The problem at this site is a greasy patch with charges around it. On the target, a PH domain-containing protein from Brevundimonas naejangsanensis, loop residues Trp91 and Ile92 stand out as hydrophobic, with Leu46 and Met51 nearby. Around them lie Glu88, Lys95 and Lys112, which carry charge, and polar Thr89, Gln93 and Thr108. A binder has to cover the first group without leaving the second unsatisfied.

Target sequence: MPTVDEISSQLRQLGGYEKWLGKREIQALTTILWEAEQVTGGVQGLYGSRMGLLVATDRRLIFLDKSMTGRLRVEDFPYDKITSIQYETGWIQGKICIYASGNRADITAITKAQVQPFAETIRARISGGSAPTTTTASAPEDLATKIDRLANLHRTGALSDEEFAAAKAKVLAE

The binder is an antibody Fv with a heavy chain (HC) and a light chain (LC), each numbered sequentially from its first residue.

Starting binder: VH: EVQLEESGGGLVTPGGSLRLSCAASGYTFSDYGMSWVRQTPEKRLEWVAFIDPDSSDISYPDTVKGRFTISRDDAKNTLYLQMSSLQSEDTAMYYCTRIKDFSLDYWGRGTTLTVSS VL: QAVVTQESALTTSPGETVTLTCRSSTGAVTTDNLVNWVQEKPDHLFTGLIGALNTRLAGVPVRFSGSLIGGKAALTITGAQTEDEAIYFCALDQGENLVFGGGTKLTVL

The two are predicted to dock like this:
């Protein structure tokens, strides 16, 4: 059963999205997510005229935004119902096109650097229905890449000084 | 208050090189993308370079690709534009701009580059 | 190569509503173009007015608004003031390039 703390931790690791979404919305996610469902990715984007968060879990994509009345609005796309995912990039933004059951959903205004990695991860889940292929590649991430990722999380405020030091020590000990 | 201050402009002969700097203050520099935009003597605005907050997305229009390099030093709150193989068409006032939510919200006062023999 | 076209000049009076337009040679302007409106005042003073998705930027008076009308981007000044005399540029995301219009000189008499 996903808890507020588990969801918050998962969102924090993905770039601090727990701050964007807010505590009430995270609590609502505990009732929307299935038993043992894990948040594995997310990007901010525009769906129609609404800015929100496209969340990836181990089971589905979920678009989250607030309605005009302040209620959390949810639309989901189970991976077994998605026929394809396409992406496009522009000057500094990207767009993800979700094709499901004869329908199309476009998420626009996504940070350009995030769009391809996110789309490729989702394609892998549609094809395999399982964990991201990056962990099954057998080639470990090199030490410099791991440290750079941790430094970026620290720089953006996603890790405290103490969290960064602990994570860095852990990576170096591997 | 956000402030952007460009420097390093001057007179250069064709084929020469020059580095522009932009000192940023009044905000957390490392949180924002940055861009260079130039205004030609004909008063046309042209985008010339972009760098995102972690330097993972760097881009240029074809007119300057391979000749210009944008970079940033977050410890010094400074944006750079290294220009080489300068041509007369590069004569312009160069502005640094901040990018927030895909928007060019703050601009500096500019620094002038003149490329002339 | 996309061409972004604006009126070269417009004249209005204090208190009037004026609309500046921005058109793309490649087709209708949409939210995908991430329209930006920028104001240039004398001595090369540039400020952002309206950002992507028609967002009014910080410190910009409420009389300025952005919209998409008839396949064009539009900047509307409701109740123009003499201090609004300036050159206004739009910028459109045109794929891997940001393309500026030629600018509209607004005169407020």
């Amino acid at each position: 059963m996903p808890t507020v703390d588990e969801i918050s931790s998962q969102l924090r690791q993905l770039g601090g999205y727990e701050k964007w979404l807010g505590k009430r919305e995270i609590q609502a996610l505990t009732t929307i997510l299935w038993e043992a469902e894990q948040v594995t990715g997310g990007v901010q984007g525009l769906y129609g005229s609404r800015m929100g968060l496209l969340v990836a879990t181990d089971r589905r994509l979920i678009f989250l935004d607030k309605s005009m009345t302040g209620r959390l609005r949810v639309e989901d796309f189970p991976y077994d119902k998605i026929t394809s995912i396409q992406y496009e990039t522009g000057w500094i933004q990207g767009k993800i096109c979700i094709y499901a059951s004869g329908n199309r959903a476009d998420i626009t205004a996504i940070t350009k650097a995030q769009v391809q990695p996110f789309a490729e991860t989702i394609r892998a889940r549609i094809s395999g229905g399982s964990a991201p292929t990056t962990t099954t590649a057998s080639a470990p991430e090199d030490l410099a890449t791991k440290i750079d990722r941790l430094a970026n999380l620290h720089r953006t405020g996603a890790l405290s000084d103490e969290e960064f030091a602990a994570a860095k020590a852990k990576v170096l000990a591997e | 208050e956000v402030q952007l201050e460009e420097s390093g402009g001057g007179l250069v002969t064709p084929g020469g090189s020059l580095r522009l700097s932009c000192a940023a203050s009044g905000y957390t520099f490392s949180d924002y993308g940055m861009s260079w935009v130039r205004q030609t003597p004909e008063k046309r605005l042209e985008w010339v370079a972009f760098i995102d907050p972690d330097s993972s997305d760097i881009s240029y229009p074809d007119t300057v690709k391979g000749r210009f390099t944008i970079s940033r030093d977050d410890a010094k709150n400074t944006l750079y534009l290294q220009m080489s193989s300068l041509q007369s068409e590069d004569t312009a006032m160069y502005y640094c701009t901040r990018i927030k939510d895909f928007s060019l919200d703050y601009w500096g006062r500019g620094t002038t580059l003149t490329v002339s023999s | 190569q996309a061409v972004v076209t604006q009126e070269s000049a417009l004249t209005t009076s204090p208190g009037e509503t004026v609309t500046l337009t921005c058109r793309s040679s490649t087709g209708a302007v949409t939210t995908d173009n991430l329209v930006n409106w920028v104001q240039e005042k004398p001595d090369h003073l540039f400020t952002g007015l309206i950002g992507a998705l028609n967002t009014r930027l910080a410190g910009v008076p409420v009389r300025f608004s952005g919209s998409l009308i008839g396949g064009k981007a539009a900047l509307t000044i409701t109740g123009a003031q003499t201090e609004d005399e300036a050159i206004y540029f739009c910028a459109l995301d045109q794929g891997e390039n940001l393309v500026f219009g030629g600018g509209t000189k607004l005169t407020v008499l």

The structures are computed, and every effect on binding comes from a prediction model's scoring of the interface, not from an experiment; whether any of these designs really binds is unknown.

In the starting model, HC Trp47, HC Leu104 and LC Leu98 cover target Trp91, while HC Phe50 and HC Phe102 cover target Ile92. This design is the first baseline.

What happens when the substitution is LC Leu53 to Val? Leu53 sits in CDR-L2, where its side chain rests against target Leu46.

Result: the variant underperforms the baseline in silico, so Leu53 stays. The model finds no reliable placement for Val53. Valine is also hydrophobic but shorter, and may not reach Leu46 as well.

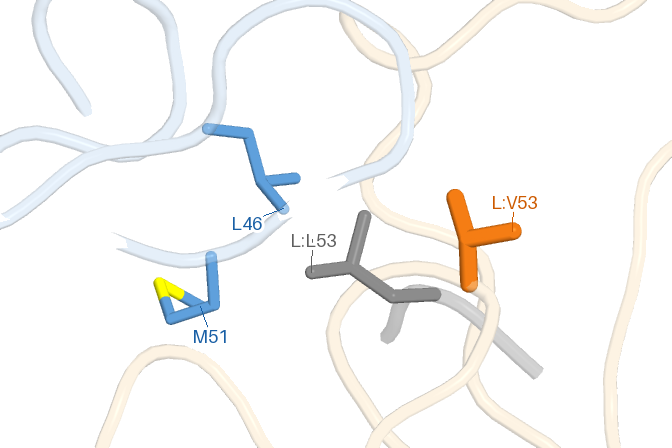
LC Leu53 to Val beside target Leu46 and Met51, with the old side chain in gray, the new one in orange and the target's residues in blue. Throughout, dashed lines are the polar contacts of just the one model drawn; the description keeps to bonds found in a majority of the models.

Does HC Ser30 to Gln matter? Ser30 is in CDR-H1 and has no lasting contact with the target.

Result: predicted affinity is essentially unchanged, and the baseline stands. Gln30 makes no lasting contact either, which fits a position at the margin of the interface.

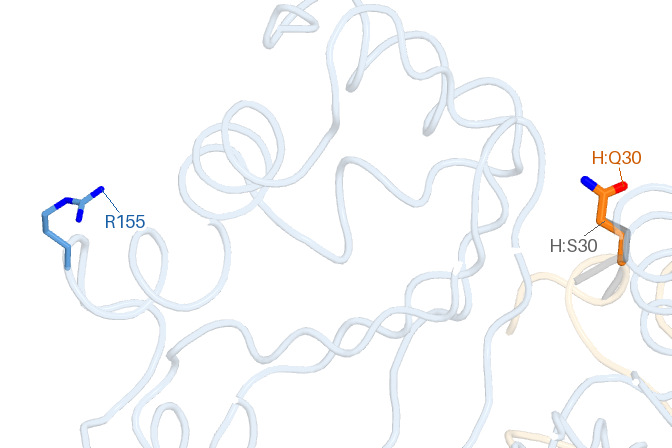
HC Ser30 to Gln, with target Arg155 drawn.

What if LC Gly95 becomes Met? Gly95, in CDR-L3, has no side chain; its backbone hydrogen-bonds with the backbone of target Trp91.

Result: the variant outperforms the baseline in silico and becomes the new baseline. Met95 itself shows no lasting contact in this model, but neighboring LC Glu96 now hydrogen-bonds to target Thr89 and touches Gly90. The benefit may therefore be indirect, through a better-placed neighbor.

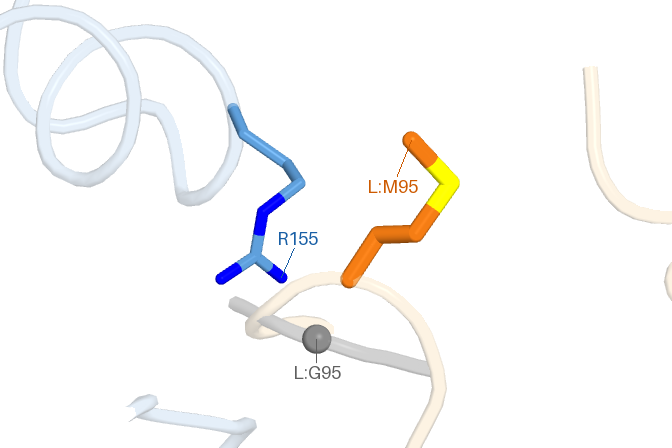
LC Gly95 to Met, with the old binder laid onto the new pose and target Arg155 drawn.

Can LC Glu96 be shortened to Asp? Glu96 is the CDR-L3 residue that now bonds to target Thr89 and lies against Gly90.

Result: the variant is much less likely to bind, by the model, and Glu96 is kept. Asp96 has no dependable placement. The negative charge is unchanged, so the shorter reach is the likelier cause.

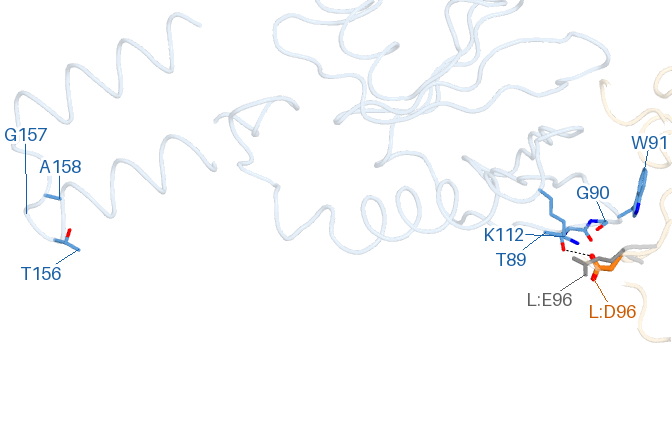
LC Glu96 to Asp near target Thr89, Gly90, Trp91 and Lys112.

How does the site respond to HC Ile99 to Phe? Ile99, in CDR-H3, lies against target Trp91.

Result: the variant is computed to be neither more nor less favorable, and is not carried forward. Phe99 touches both Trp91 and Ile92, and the binder shifts. HC Asp57 gains a salt bridge with target Lys112, but LC Asp93 loses its contacts with Gly90 and Trp91. These gains and losses may roughly cancel.

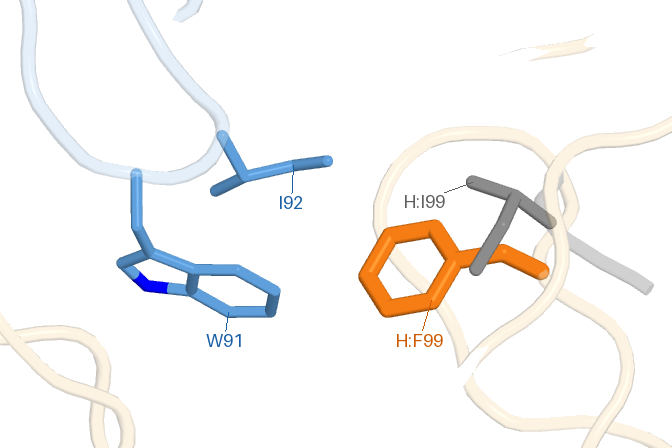
HC Ile99 to Phe at target Trp91 and Ile92.

LC Leu53 comes up again, this time as Leu to Met. In the current baseline it touches target Leu46 and Met51. Does a more flexible hydrophobic side chain serve as well?

Result: the two are level as predicted binders, and Leu53 remains. Met53 keeps both contacts, plausibly because it is hydrophobic and long enough to reach them.

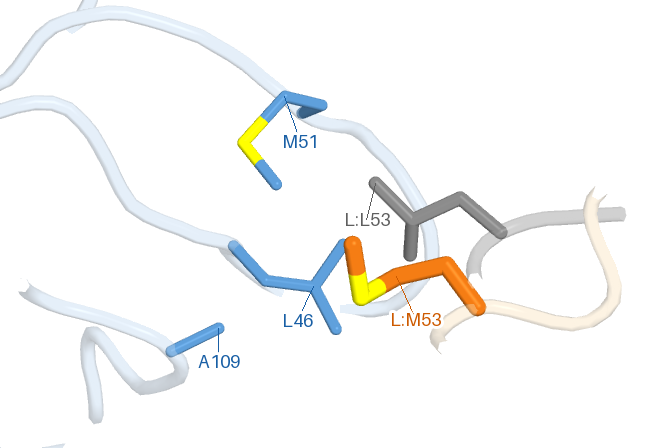
LC Leu53 to Met beside target Leu46, Met51 and Ala109.

What does one extra carbon do in LC Asp32 to Glu? Asp32, in CDR-L1, hydrogen-bonds to target Gln93 through its backbone and forms a salt bridge with Lys95.

Result: predicted affinity neither rises nor falls appreciably, and the baseline is unchanged. Glu32 preserves both interactions and adds contact with Lys95 and Thr108, but it also brings its negative charge close to target Asp106, which may offset the gain.

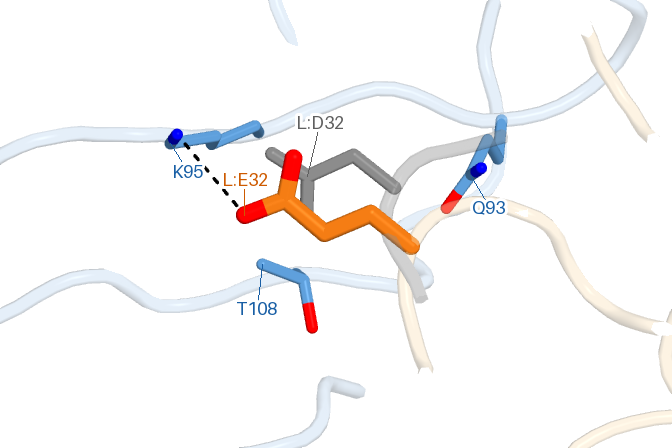
LC Asp32 to Glu near target Gln93, Lys95 and Thr108.

What if LC Glu96 is replaced by Tyr? The acid still bonds to target Thr89 and touches Gly90.

Result: predicted affinity rises, and Tyr96 joins Met95 in the new baseline. Tyr96 hydrogen-bonds to target Glu88 and lies against Glu88 and Gly90. The pose also shifts: HC Phe50 reaches Trp91, HC Asp57 touches Lys112, and HC Ser59 bonds to the backbone of Trp91, while LC Asp93 loses its earlier contacts with Gly90 and Trp91. One plausible factor is the removal of a negative charge from the neighborhood of Glu88.

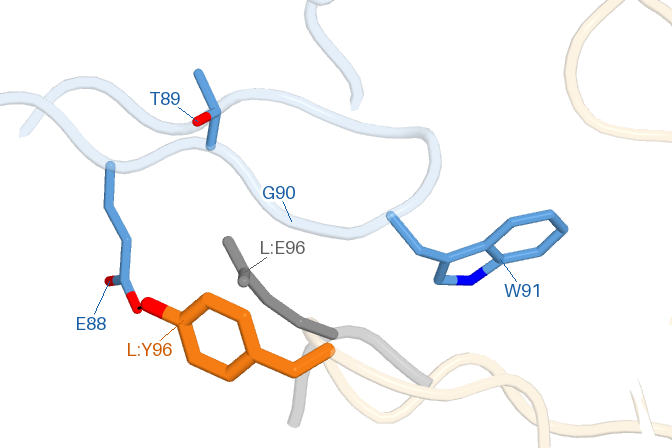
LC Glu96 to Tyr, with the old binder laid onto the new pose, near target Glu88, Thr89, Gly90 and Trp91.

Is there room for HC Asp101 to Tyr? Asp101 is in CDR-H3 but has no lasting contact with the target.

Result: the variant is a far poorer predicted binder, and Asp101 stays. Tyr101 has no trustworthy placement. The contacts don't explain the drop, though the much larger side chain may disturb the loop.

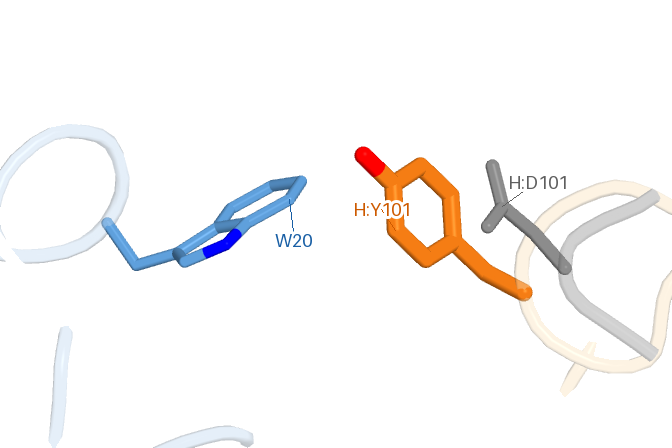
HC Asp101 to Tyr, with target Trp20 drawn.

LC Tyr96 now bonds to target Glu88. Would a positive charge do better there, as in Tyr96 to Arg?

Result: the substitution is computed to be strongly unfavorable, and Tyr96 stays. Arg96 cannot be placed with confidence. Opposite charge to Glu88 is evidently not enough in the model; a long, charged side chain may be hard to accommodate here.

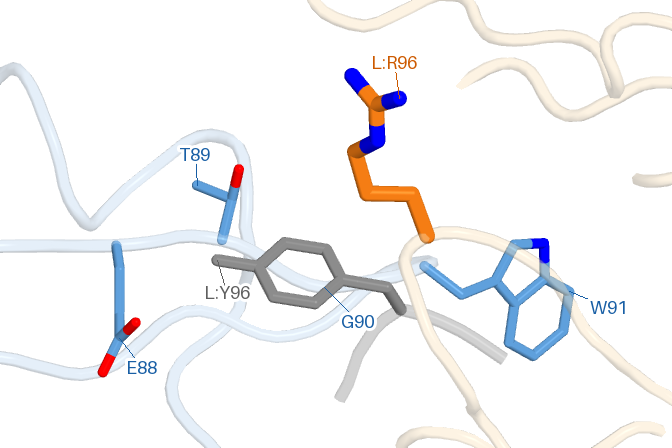
LC Tyr96 to Arg near target Glu88, Thr89, Gly90 and Trp91.

What about LC Asp93 to Glu? In the current pose this CDR-L3 acid hydrogen-bonds to target Trp91 and Gln93.

Result: the variant underperforms in silico by a wide margin, so Asp93 is retained. Glu93 finds no convincing position. With the charge unchanged, the extra length is the probable problem.

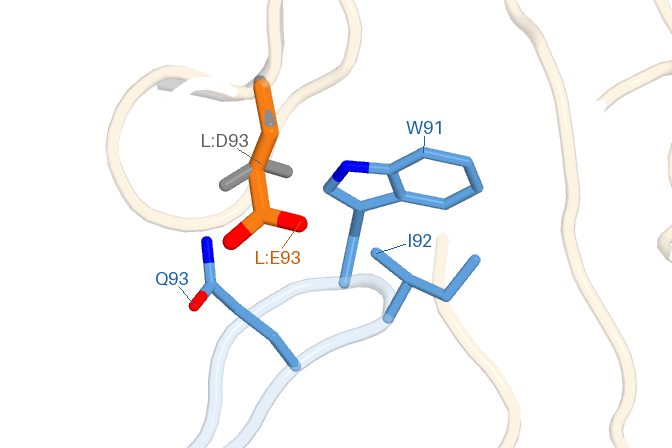
LC Asp93 to Glu, with the variant laid onto the earlier design's pose, near target Trp91, Ile92 and Gln93.

How much rests on the side chain in HC Ser59 to Gly? Ser59, in CDR-H2, hydrogen-bonds to the backbone of target Trp91 and to Lys112, and also touches Trp91.

Result: predicted affinity falls sharply, and Ser59 stays. Gly59 makes no lasting contact. Glycine lacks the hydroxyl, so the loss of those hydrogen bonds is a reasonable explanation.

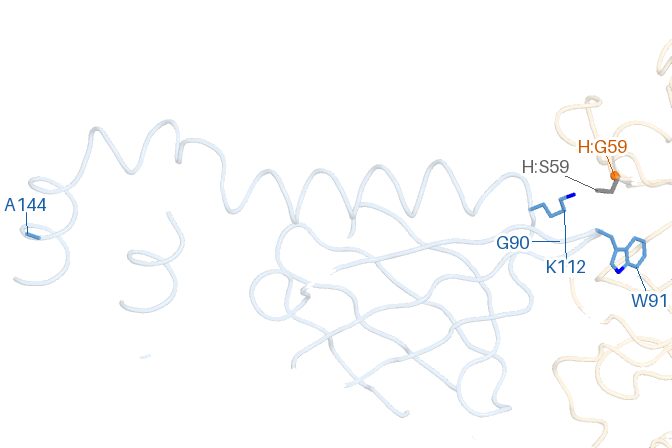
HC Ser59 to Gly near target Gly90, Trp91 and Lys112.

Next door, what does HC Ile58 to Lys do? Ile58 is also in CDR-H2, without a lasting target contact.

Result: the variant is more likely to bind, by the model, and Lys58 enters the baseline beside LC Met95 and LC Tyr96. Lys58 makes no lasting contact either, so the contacts leave this gain unexplained.

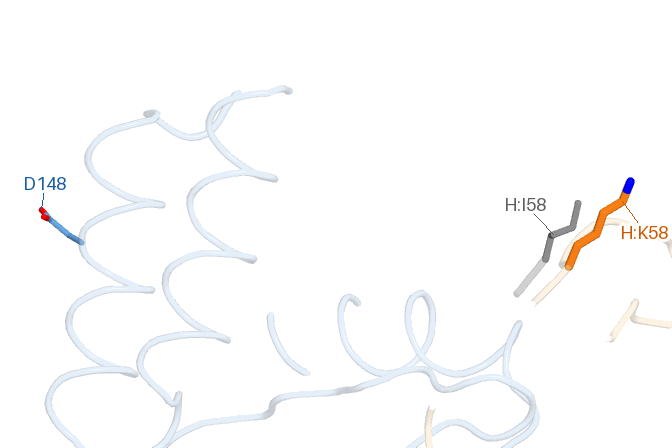
HC Ile58 to Lys, with target Asp148 drawn.

Does LC position 96 need its aromatic ring? The substitution is Tyr96 to Ser, which takes away the side chain that bonds to target Glu88 and covers Gly90.

Result: the variant performs about as well in silico, and Tyr96 is kept. Ser96 only grazes Trp91, and LC Thr31 loses its hydrogen bond to target Ser49. The ring's contacts therefore seem dispensable in the model; like Tyr, Ser places no negative charge near Glu88.

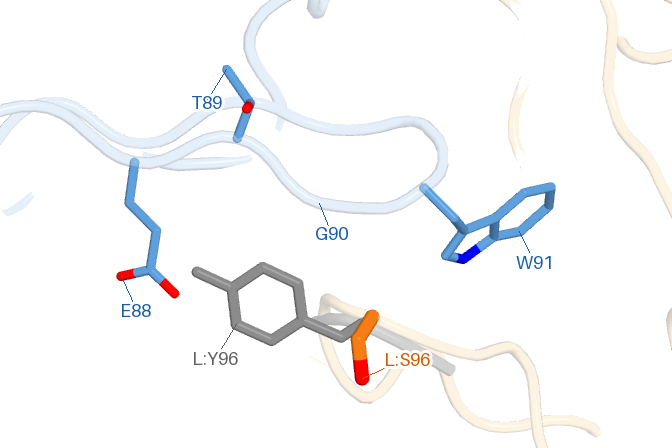
LC Tyr96 to Ser near target Glu88, Thr89, Gly90 and Trp91.

What follows from LC Thr55 to Ile? Thr55, in CDR-L2, has no lasting target contact of its own.

Result: the variant is a poorer predicted binder, and Thr55 stays. Ile55 still touches nothing on the target, but nearby LC Leu53 loses Leu46 and Met51, while LC Leu34 gains Ala109. The bulkier, greasier side chain may disturb the loop that positions Leu53.

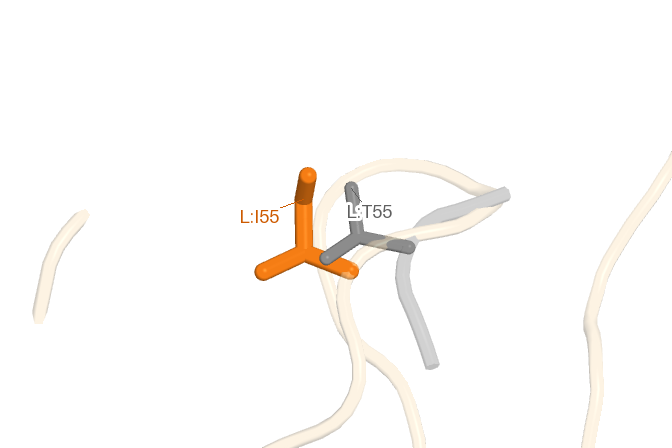
LC Thr55 to Ile, where no target residue is close enough to be drawn.

Finally, what if LC Met95 goes back to Gly in the current baseline? Met95 now lies against target Glu88, Thr89, Gly90 and Gln93, and its backbone bonds with that of Trp91.

Result: the reversal is computed to be unfavorable, and Met95 stays. Gly95 keeps the backbone bond but loses the side-chain contacts, and LC Tyr96 loses Glu88. The backbone bond alone appears insufficient.

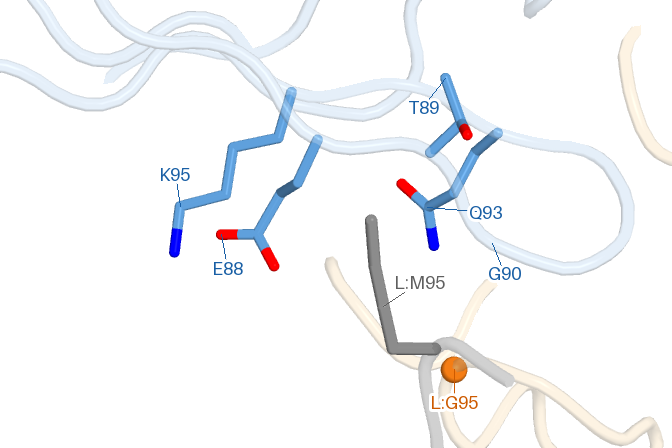
LC Met95 to Gly near target Glu88, Thr89, Gly90, Gln93 and Lys95.

The best design overall is therefore the start with LC Gly95 to Met, LC Glu96 to Tyr and HC Ile58 to Lys. It is a far better predicted binder than the start, although the model is only moderately confident in its interface.

Final binder: VH: EVQLEESGGGLVTPGGSLRLSCAASGYTFSDYGMSWVRQTPEKRLEWVAFIDPDSSDKSYPDTVKGRFTISRDDAKNTLYLQMSSLQSEDTAMYYCTRIKDFSLDYWGRGTTLTVSS VL: QAVVTQESALTTSPGETVTLTCRSSTGAVTTDNLVNWVQEKPDHLFTGLIGALNTRLAGVPVRFSGSLIGGKAALTITGAQTEDEAIYFCALDQMYNLVFGGGTKLTVL

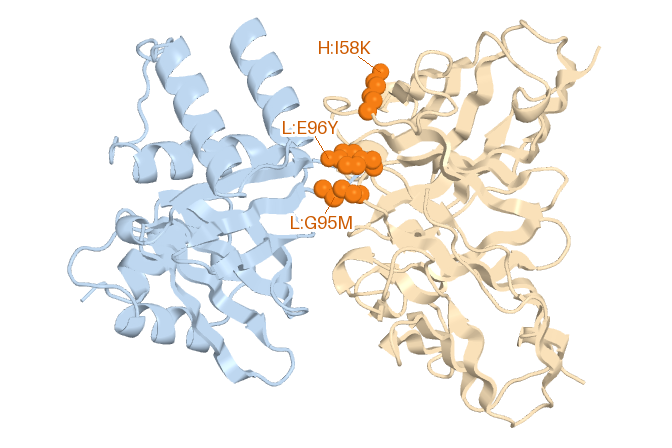
The whole final complex, with the target in pale blue, the binder in pale orange and the side chains that differ from the start as orange spheres.

What does this target want from a binder? The predictions favor a hydrophobic cover over Trp91 and Ile92, supplied in the final model by HC Trp47, Phe50 and Phe102 with LC Leu98, though none of these four is tested by substitution. At HC position 99, Ile and Phe serve equally. LC position 53 needs a hydrophobic side chain long enough for Leu46 and Met51: Leu or Met, not Val. LC position 95 favors Met over Gly in both directions tested.

Polar positions are more exacting. HC Ser59 should keep its hydroxyl, and LC Asp93 its short acid. LC position 32 accepts either acid. At LC position 96, Tyr improves on Glu and Ser matches Tyr, while Asp and Arg are best avoided; those comparisons span different baselines, so the rule there is tentative. HC Lys58 is favored for reasons the contacts don't show.

Residues that touch nothing still deserve care: Tyr at HC position 101 and Ile at LC position 55 both lower predicted binding, whereas Gln at HC position 30 changes little.